# Reading a nanobody's interface with a STAS/SEC14 domain protein

The starting design is a 114-residue nanobody that sits against the helices of a STAS/SEC14 domain-containing protein from Pseudoalteromonas. CDR2 supplies much of the contact, helped by CDR1, CDR3 and the framework. All structures and binding effects here are model predictions, not experimental findings.

Target: MCIQSQFLPHGKYSLQIQNGIILIKARGAWNLEGKMSLMDELFSSIKLTNQKYFSMLVDVSEFELGTPDFQALGVIEKTKLIELGLRKTAYVNSVKRNSHIQQIASMQPHSSKYQWRIFNSYYAAQRWLADESLNNLFKLS

Starting nanobody: QVQLVESGGGLVQAGGSLRLSCAASGSDLSGKHVGWYRQAPGKQRELVAAISKKNYTLYADSVKGRFTLSRDNAKNTVYLQMNSLKPEDTAVYYCNVFSPLNYWGQGTQVTVSS

In silico complex, binder last:
């Protein structure tokens, strides 16, 4: 267990909301405490905007994996987000490393209301989020 | 140092209810994320429910709709209300804060008979 002094590692992130799309960039190694903290900001932002439906774009290019507890919470958190109106998540991985992609996939619940995909660029991800004709739902299950 | 003490377990018939308590001393729970876990014999400990610093709650699919987390800051306590209990809910239940510096307590046994 790595313990940093008064500021324990939670994973680093940025969060922006634009036109019903929540843009997150996740960096570094993550623990459950970090995931709960991101959840607080995410849920507060959704609640404040009173959005009925929304999509997420999550850049995982610098994400270095989470702990097993982080992974277990991931499915639970995503199910709650779908209840709150999440319909699509686009993950951006702009690097050749793919070791973290299996963990990301393991955190996705199966739901007819929800689609997710992995992209190599922000441009491709944004196009998919904006264009239902490019929706390839059958690749997500 | 945070000392967490679980209580409220017991033997109950299927369909019954129990309320578990997670009482803290030495630190204020109001600023912390708190999770409830359970471990059945021969199984790995699993996260059942979590309450964030801002009181957002999450539940595992197996307990959603039946379990409710709440926080009473005045009593420095987090509660897990368990309704419609099933035999598969039988386990030792633990609470913990999501920090690498905290300890697991002894837990509280919940046994649900059919």
């Amino acid at each position: 267990m790595c313990i940093q002094s008064q500021f324990l590692p939670h994973g680093k992130y940025s969060l922006q909301i634009q036109n019903g799309i929540i843009l997150i960039k996740a960096r570094g190694a993550w623990n459950l405490e970090g995931k709960m903290s991101l959840m607080d900001e995410l849920f507060s932002s959704i609640k404040l905007t009173n959005q009925k439906y929304f999509s997420m774009l999550v850049d995982v290019s610098e994400f270095e994996l989470g702990t097993p507890d982080f992974q277990a919470l991931g499915v639970i958190e995503k199910t709650k987000l779908i209840e709150l109106g999440l319909r699509k998540t686009a993950y951006v991985n702009s690097v050749k490393r793919n070791s973290h992609i299996q963990q990301i996939a393991s955190m996705q619940p199966h739901s007819s209301k929800y689609q997710w995909r992995i992209f190599n660029s922000y441009y491709a991800a944004q196009r998919w989020l904006a264009d239902e004709s490019l929706n390839n739902l059958f690749k997500l299950s | 140092q945070v000392q967490l003490v679980e209580s409220g377990g017991g033997l109950v018939q299927a369909g019954g209810s129990l309320r578990l308590s997670c009482a803290a001393s030495g630190s204020d729970l109001s600023g912390k994320h708190v999770g409830w876990y359970r471990q059945a014999p021969g199984k790995q400990r699993e996260l059942v429910a979590a309450i964030s610093k801002k009181n957002y709650t999450l539940y595992a699919d197996s307990v959603k709709g039946r379990f409710t987390l709440s926080r009473d800051n005045a009593k420095n306590t987090v509660y897990l209300q368990m309704n419609s209990l099933k035999p598969e809910d039988t386990a030792v239940y633990y609470c913990n804060v999501f920090s690498p510096l905290n300890y697991w307590g002894q837990g509280t046994q919940v046994t649900v008979s059919s």

Numbering is sequential along each chain, without an antibody scheme. In CDR2, Ser52, Lys54 and Tyr56 hydrogen-bond to target Asp40 and Ser44, while Leu58 rests in a largely hydrophobic patch around target Met39, Phe43, Leu73 and Ile76. His33 in CDR1, Ala50 in CDR2 and Phe98 in CDR3 surround target Met36. Framework Lys64 forms a salt bridge with target Glu83.

Every swap is in the nanobody, and each candidate is compared with the parent, the best design so far.

## CDR2 and CDR3 against the helices

The first candidate combines Y56R, F98Q and P100F, which are expected to weaken the complex greatly. No reliable pose emerges. Tyr56 lies on target Phe43 and Phe98 on target Leu32 and Met36, so replacing both rings with polar chains plausibly costs hydrophobic packing.

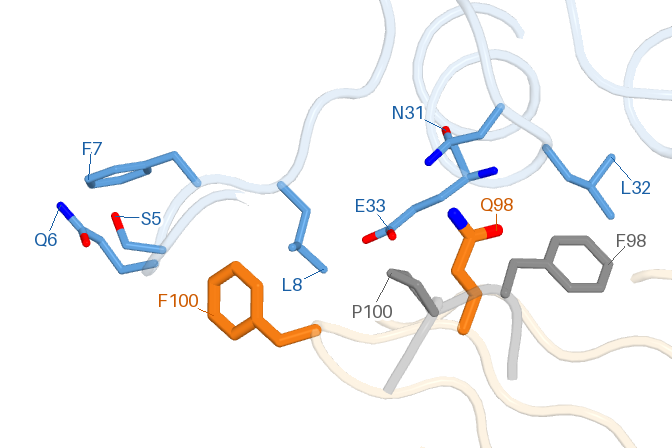
F98Q and P100F near target Leu8, Leu32 and Glu33, with old side chains gray, new ones orange and target residues blue. Throughout, dashed lines are the polar contacts of just the one model drawn; some don't hold up in repeat predictions, and the text doesn't count them.

The predicted consequence of Y56P, L58Y and F98Y is much weaker binding, again without a dependable pose. Proline cannot reproduce Tyr56's hydrogen bond to target Ser44, and tyrosine may be too large for Leu58's site.

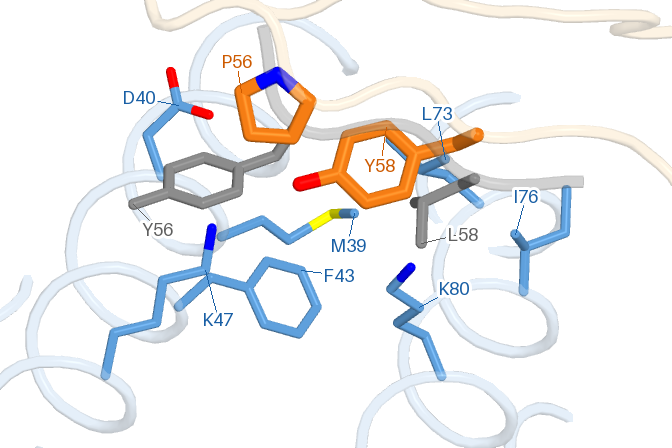
L58Y and Y56P near target Phe43, Leu73 and Ile76.

With L58H, F98W and P100I, the binder is modelled to grip far less tightly. Its placement is uncertain, but I suspect polar histidine suits Leu58's greasy surroundings poorly, and tryptophan may crowd target Met36.

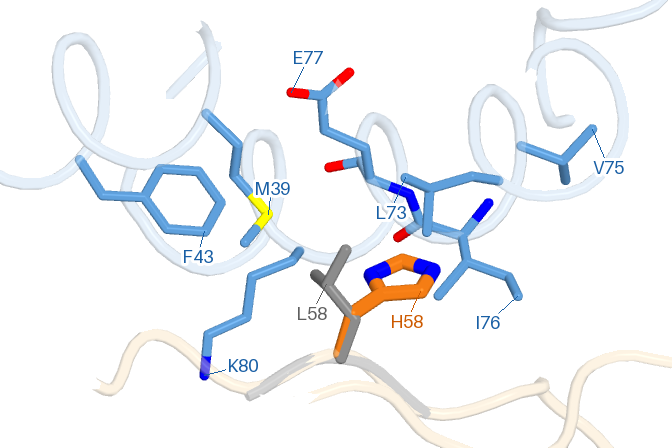
L58H near target Met39, Phe43 and Ile76.

Predicted affinity following A50V alone turns out higher. Valine touches target Met36 as alanine does, and its extra methyl groups probably fill the space better. Framework Tyr37 also gains packing and a hydrogen bond with target Asp69. This candidate becomes the parent.

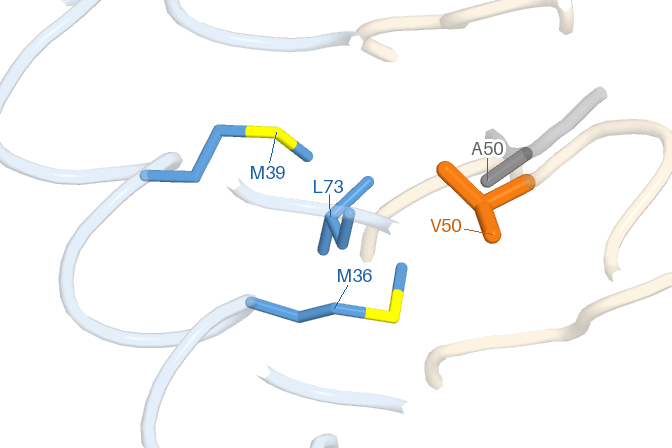
A50V beside target Met36, Met39 and Leu73.

Next, V50I, K53H and L58F are expected to weaken the complex sharply. There is no trustworthy pose to inspect. Lys53 only grazes target Asp40, so enlarging the two packed residues, Val50 and Leu58, seems the likelier problem.

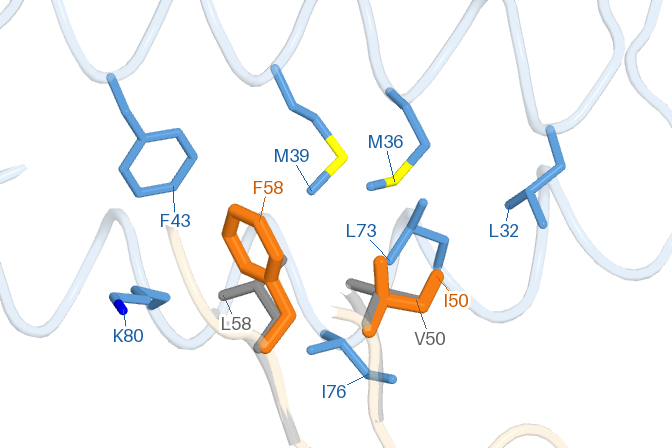
L58F and V50I near target Met36, Phe43 and Leu73.

## The surface around target Asp40 and Ser44

For K53R, K54H and Y56M, the computed consequence is greatly weakened binding. Arg53 and His54 make hydrogen bonds to target Ser37 and Asp40, respectively, but both bonds to target Ser44 disappear. Met56 touches target Met39 and Phe43 without tyrosine's reach to Asp40 and Lys47, and binder Leu58 leaves target Leu73. The new bonds apparently cannot compensate.

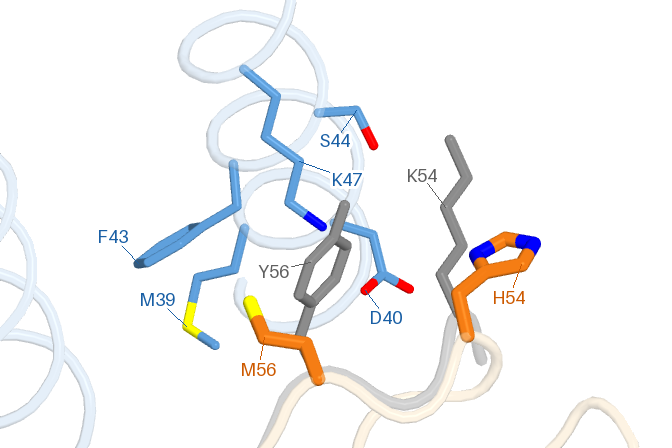
Y56M and K54H near target Asp40, Phe43 and Ser44.

The V34T, K53F and Y56A form is predicted to hold the target much more loosely. Positions 34 and 53 contribute little contact before or after. Ala56 keeps only target Phe43, and neither it nor Lys54 bonds to target Ser44. Losing the tyrosine probably outweighs a new bond from binder Ser99 to the target's Phe7 backbone.

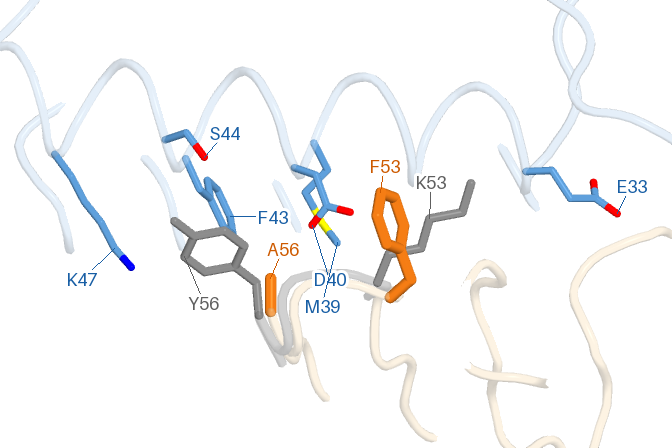
Y56A and K53F near target Asp40, Phe43 and Ser44.

Modelled affinity after V34L, S52R and N102T comes out far lower, with no convincing pose. Arginine might look a natural partner for target Asp40, but little Ser52 already bonds to it, and a long chain may not fit. Asn102's contact with target Phe7 is also at stake.

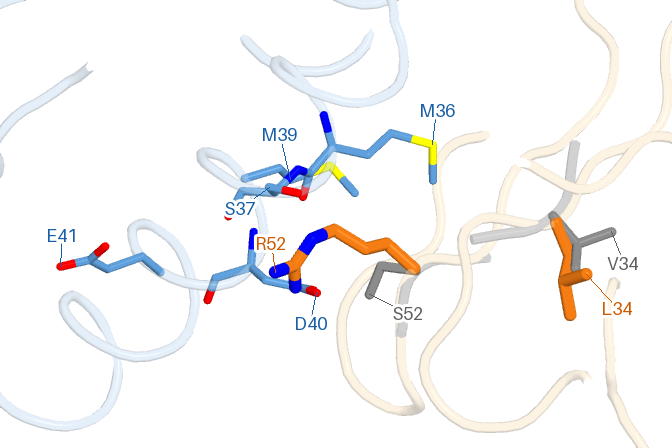
S52R and V34L near target Met36 and Asp40.

Y56W by itself is expected to weaken the complex. Tryptophan still covers target Asp40, Phe43 and Lys47 but loses the hydrogen bond to Ser44. Binder Lys54 loses that partner too, and Leu58 slips off target Leu73. This single swap suggests that an aromatic ring is not enough: tyrosine's size and hydroxyl both seem to matter.

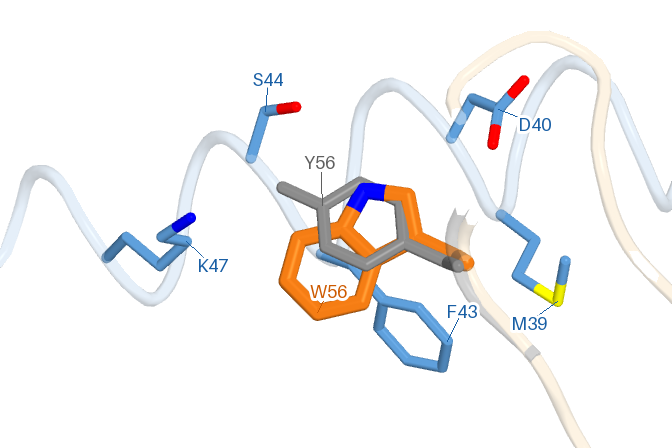
Y56W beside target Phe43, Ser44 and Lys47.

## The loops around target Met36

The predicted result of H33M with Y56G is much weaker binding, and the pose is unresolved. Methionine cannot replace His33's hydrogen bond to target Ser37, while glycine removes Tyr56's side chain entirely. Either could be responsible.

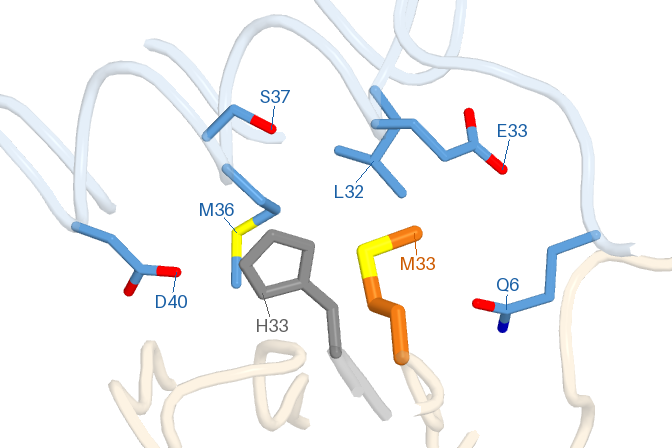
H33M near target Met36 and Ser37.

The binder carrying G31K and P100R is computed to grip more tightly. Position 31 has no lasting target contact either way, and position 100 goes from brushing target Leu8 to brushing Phe7. The contacts do not explain the gain, but both swaps pass into the new parent.

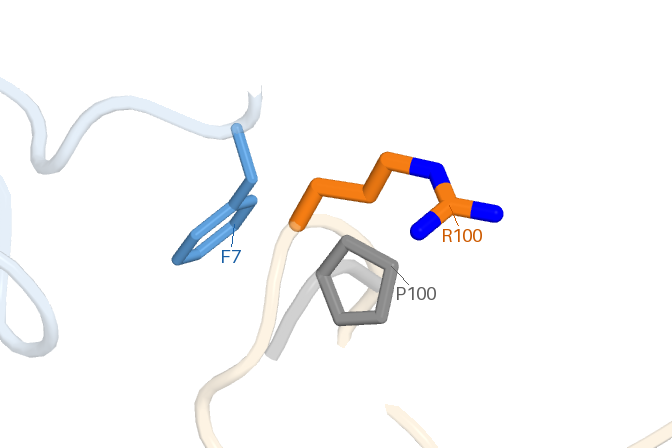
P100R near target Phe7.

Predicted affinity following L58N, Y59H and F98V drops steeply. Val98 keeps phenylalanine's partners, and position 59 still just skims target Ile76. Asn58, however, retains only Ile76 from leucine's broad patch, which points to the shorter, polar side chain as the likely cause.

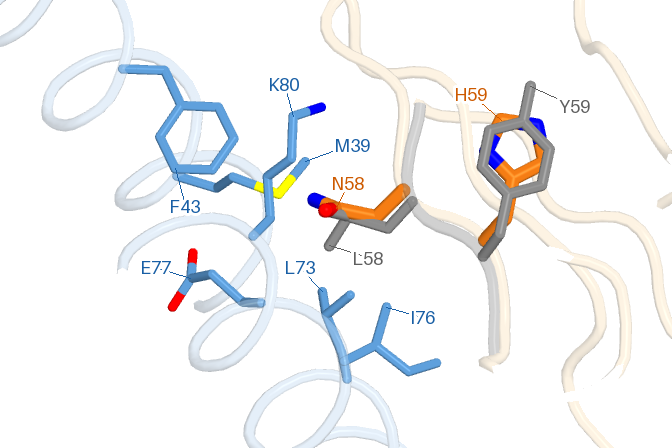
L58N and Y59H near target Phe43, Leu73 and Ile76.

V50A with K54N is expected to weaken the complex severely. Asn54 hydrogen-bonds to target Asp40, but the pose shifts. Where Val50 presses on target Met36 and Leu73, alanine hardly reaches Met36. Binder Tyr37 also loses target Asp69, and Phe98 loses target Glu33. That fits the earlier benefit of valine, although K54N may contribute.

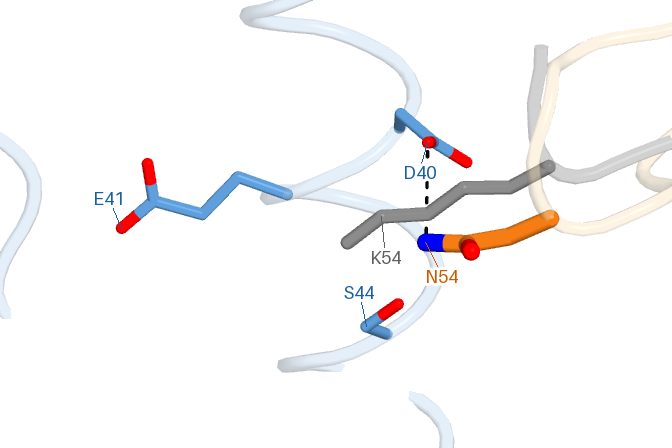
K54N near target Asp40, Glu41 and Ser44.

The modelled consequence of I51L, S52L and F98Y is weakened binding. Leu51 makes no steady contact, while Leu52 trades serine's bond to target Asp40 for packing along that helix. The binder's backbone gains bonds to target Asp40 and Lys80. Yet Tyr98 loses target Glu33, His33 its bond to target Ser37, and Tyr37 its hold on target Asp69, so added contacts here seem to come at a cost elsewhere.

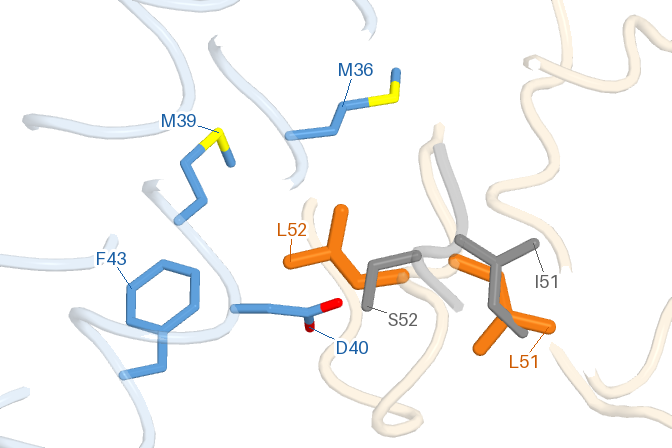
S52L and I51L near target Met36, Asp40 and Phe43.

With F98I, S99T and L101E, the binder is predicted to grip more firmly. Ile98 keeps target Leu32, Glu33 and Met36, so that contact needs no aromatic ring. Thr99 is marginal, like the serine before it, and position 101 stays off the target. Isoleucine may fit better, but no swap is isolated. All three are carried forward.

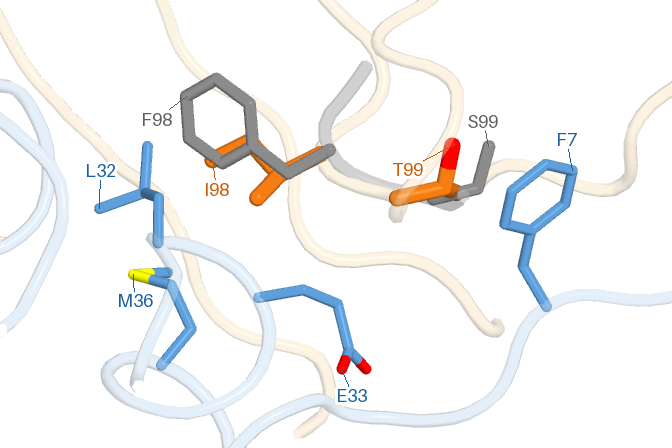
F98I and S99T near target Leu32, Glu33 and Met36.

Computed affinity after D28I, K32F and T99S turns out higher. Positions 28 and 32 still make no steady target contact, while the restored Ser99 hydrogen-bonds to the target's Glu33 backbone. Binder His33 adds packing on that glutamate and a bond to the target's Ser37 backbone, perhaps because CDR1 settles differently. Framework Tyr37 and Leu47 lose target Asp69 and Leu73, respectively. This becomes the parent.

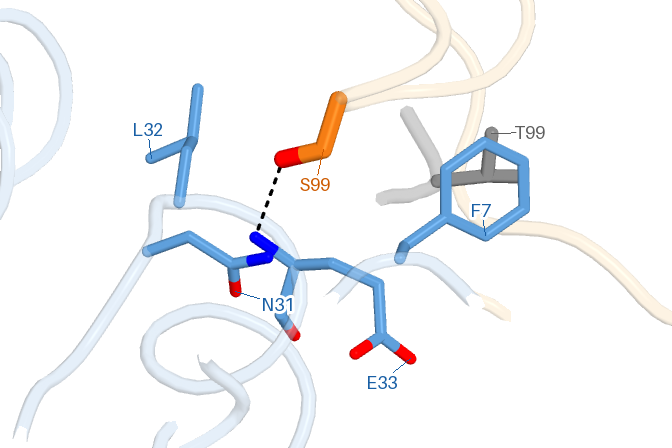
T99S near target Asn31, Leu32 and Glu33.

## The CDR2 contact face

V50W, I51Y and Y56L are expected to weaken the complex drastically, and no credible pose results. Tryptophan probably overfills Val50's space between target Met36 and Leu73, while leucine has no hydroxyl for target Ser44.

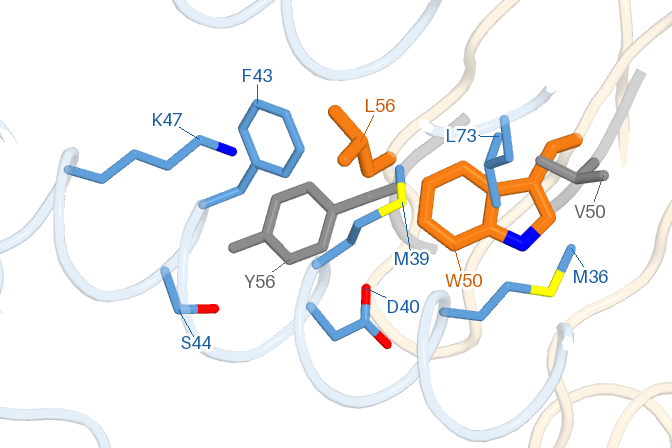
Y56L and V50W near target Met36, Ser44 and Leu73.

For S52I, Y56V and L58I, the predicted consequence is far weaker binding, also without a settled pose. The first two swaps remove the hydroxyls that bond to target Asp40 and Ser44, so the result says little about isoleucine at 58.

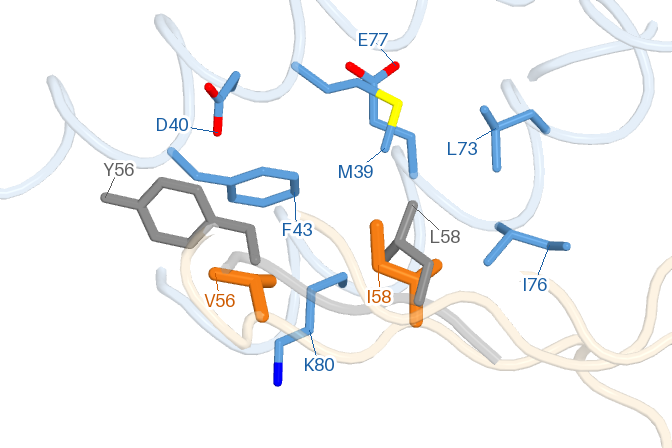
L58I and Y56V near target Phe43, Leu73 and Ile76.

## What this target wants

The best design overall carries D28I, G31K, K32F, A50V, F98I, P100R and L101E. It has a confidently modelled interface and is predicted to bind far better than the start.

Final nanobody: QVQLVESGGGLVQAGGSLRLSCAASGSILSKFHVGWYRQAPGKQRELVAVISKKNYTLYADSVKGRFTLSRDNAKNTVYLQMNSLKPEDTAVYYCNVISRENYWGQGTQVTVSS

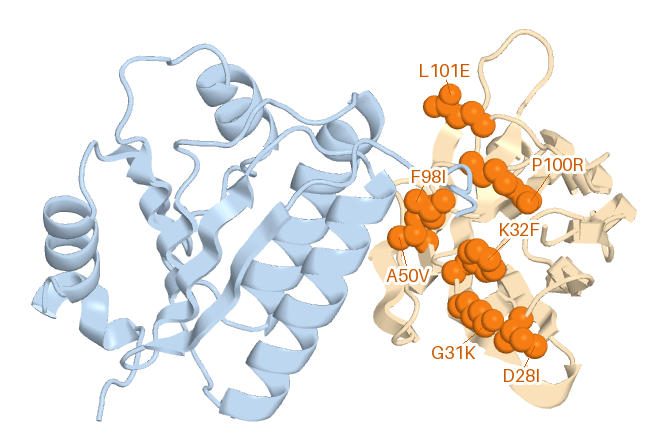
The final complex, with the target pale blue, the binder pale orange and side chains that differ from the start as orange spheres.

The predictions favor moderately sized hydrophobic side chains on the target's greasy surfaces: Val50 against Met36 and Leu73, Leu58 against Met39, Leu73 and Ile76, and Ile98 against Leu32 and Met36. They also favor tyrosine at binder position 56, covering target Phe43 while bonding to Ser44. Only the preferences at 50 and 56 have single-swap support.

Around those, the favored design has compact hydrogen-bonding residues: His33 for target Ser37, Ser52 for target Asp40 and Ser99 for the target's Glu33 backbone. Binder Lys54 and Lys64 form salt bridges with target Glu41 and Glu83, respectively.

The predictions argue against replacing Tyr56, putting polar or aromatic residues at 58, enlarging Ser52, or moving away from valine at 50, though most of that evidence comes from combined swaps. They leave more freedom at peripheral binder positions 28, 31, 32, 100 and 101.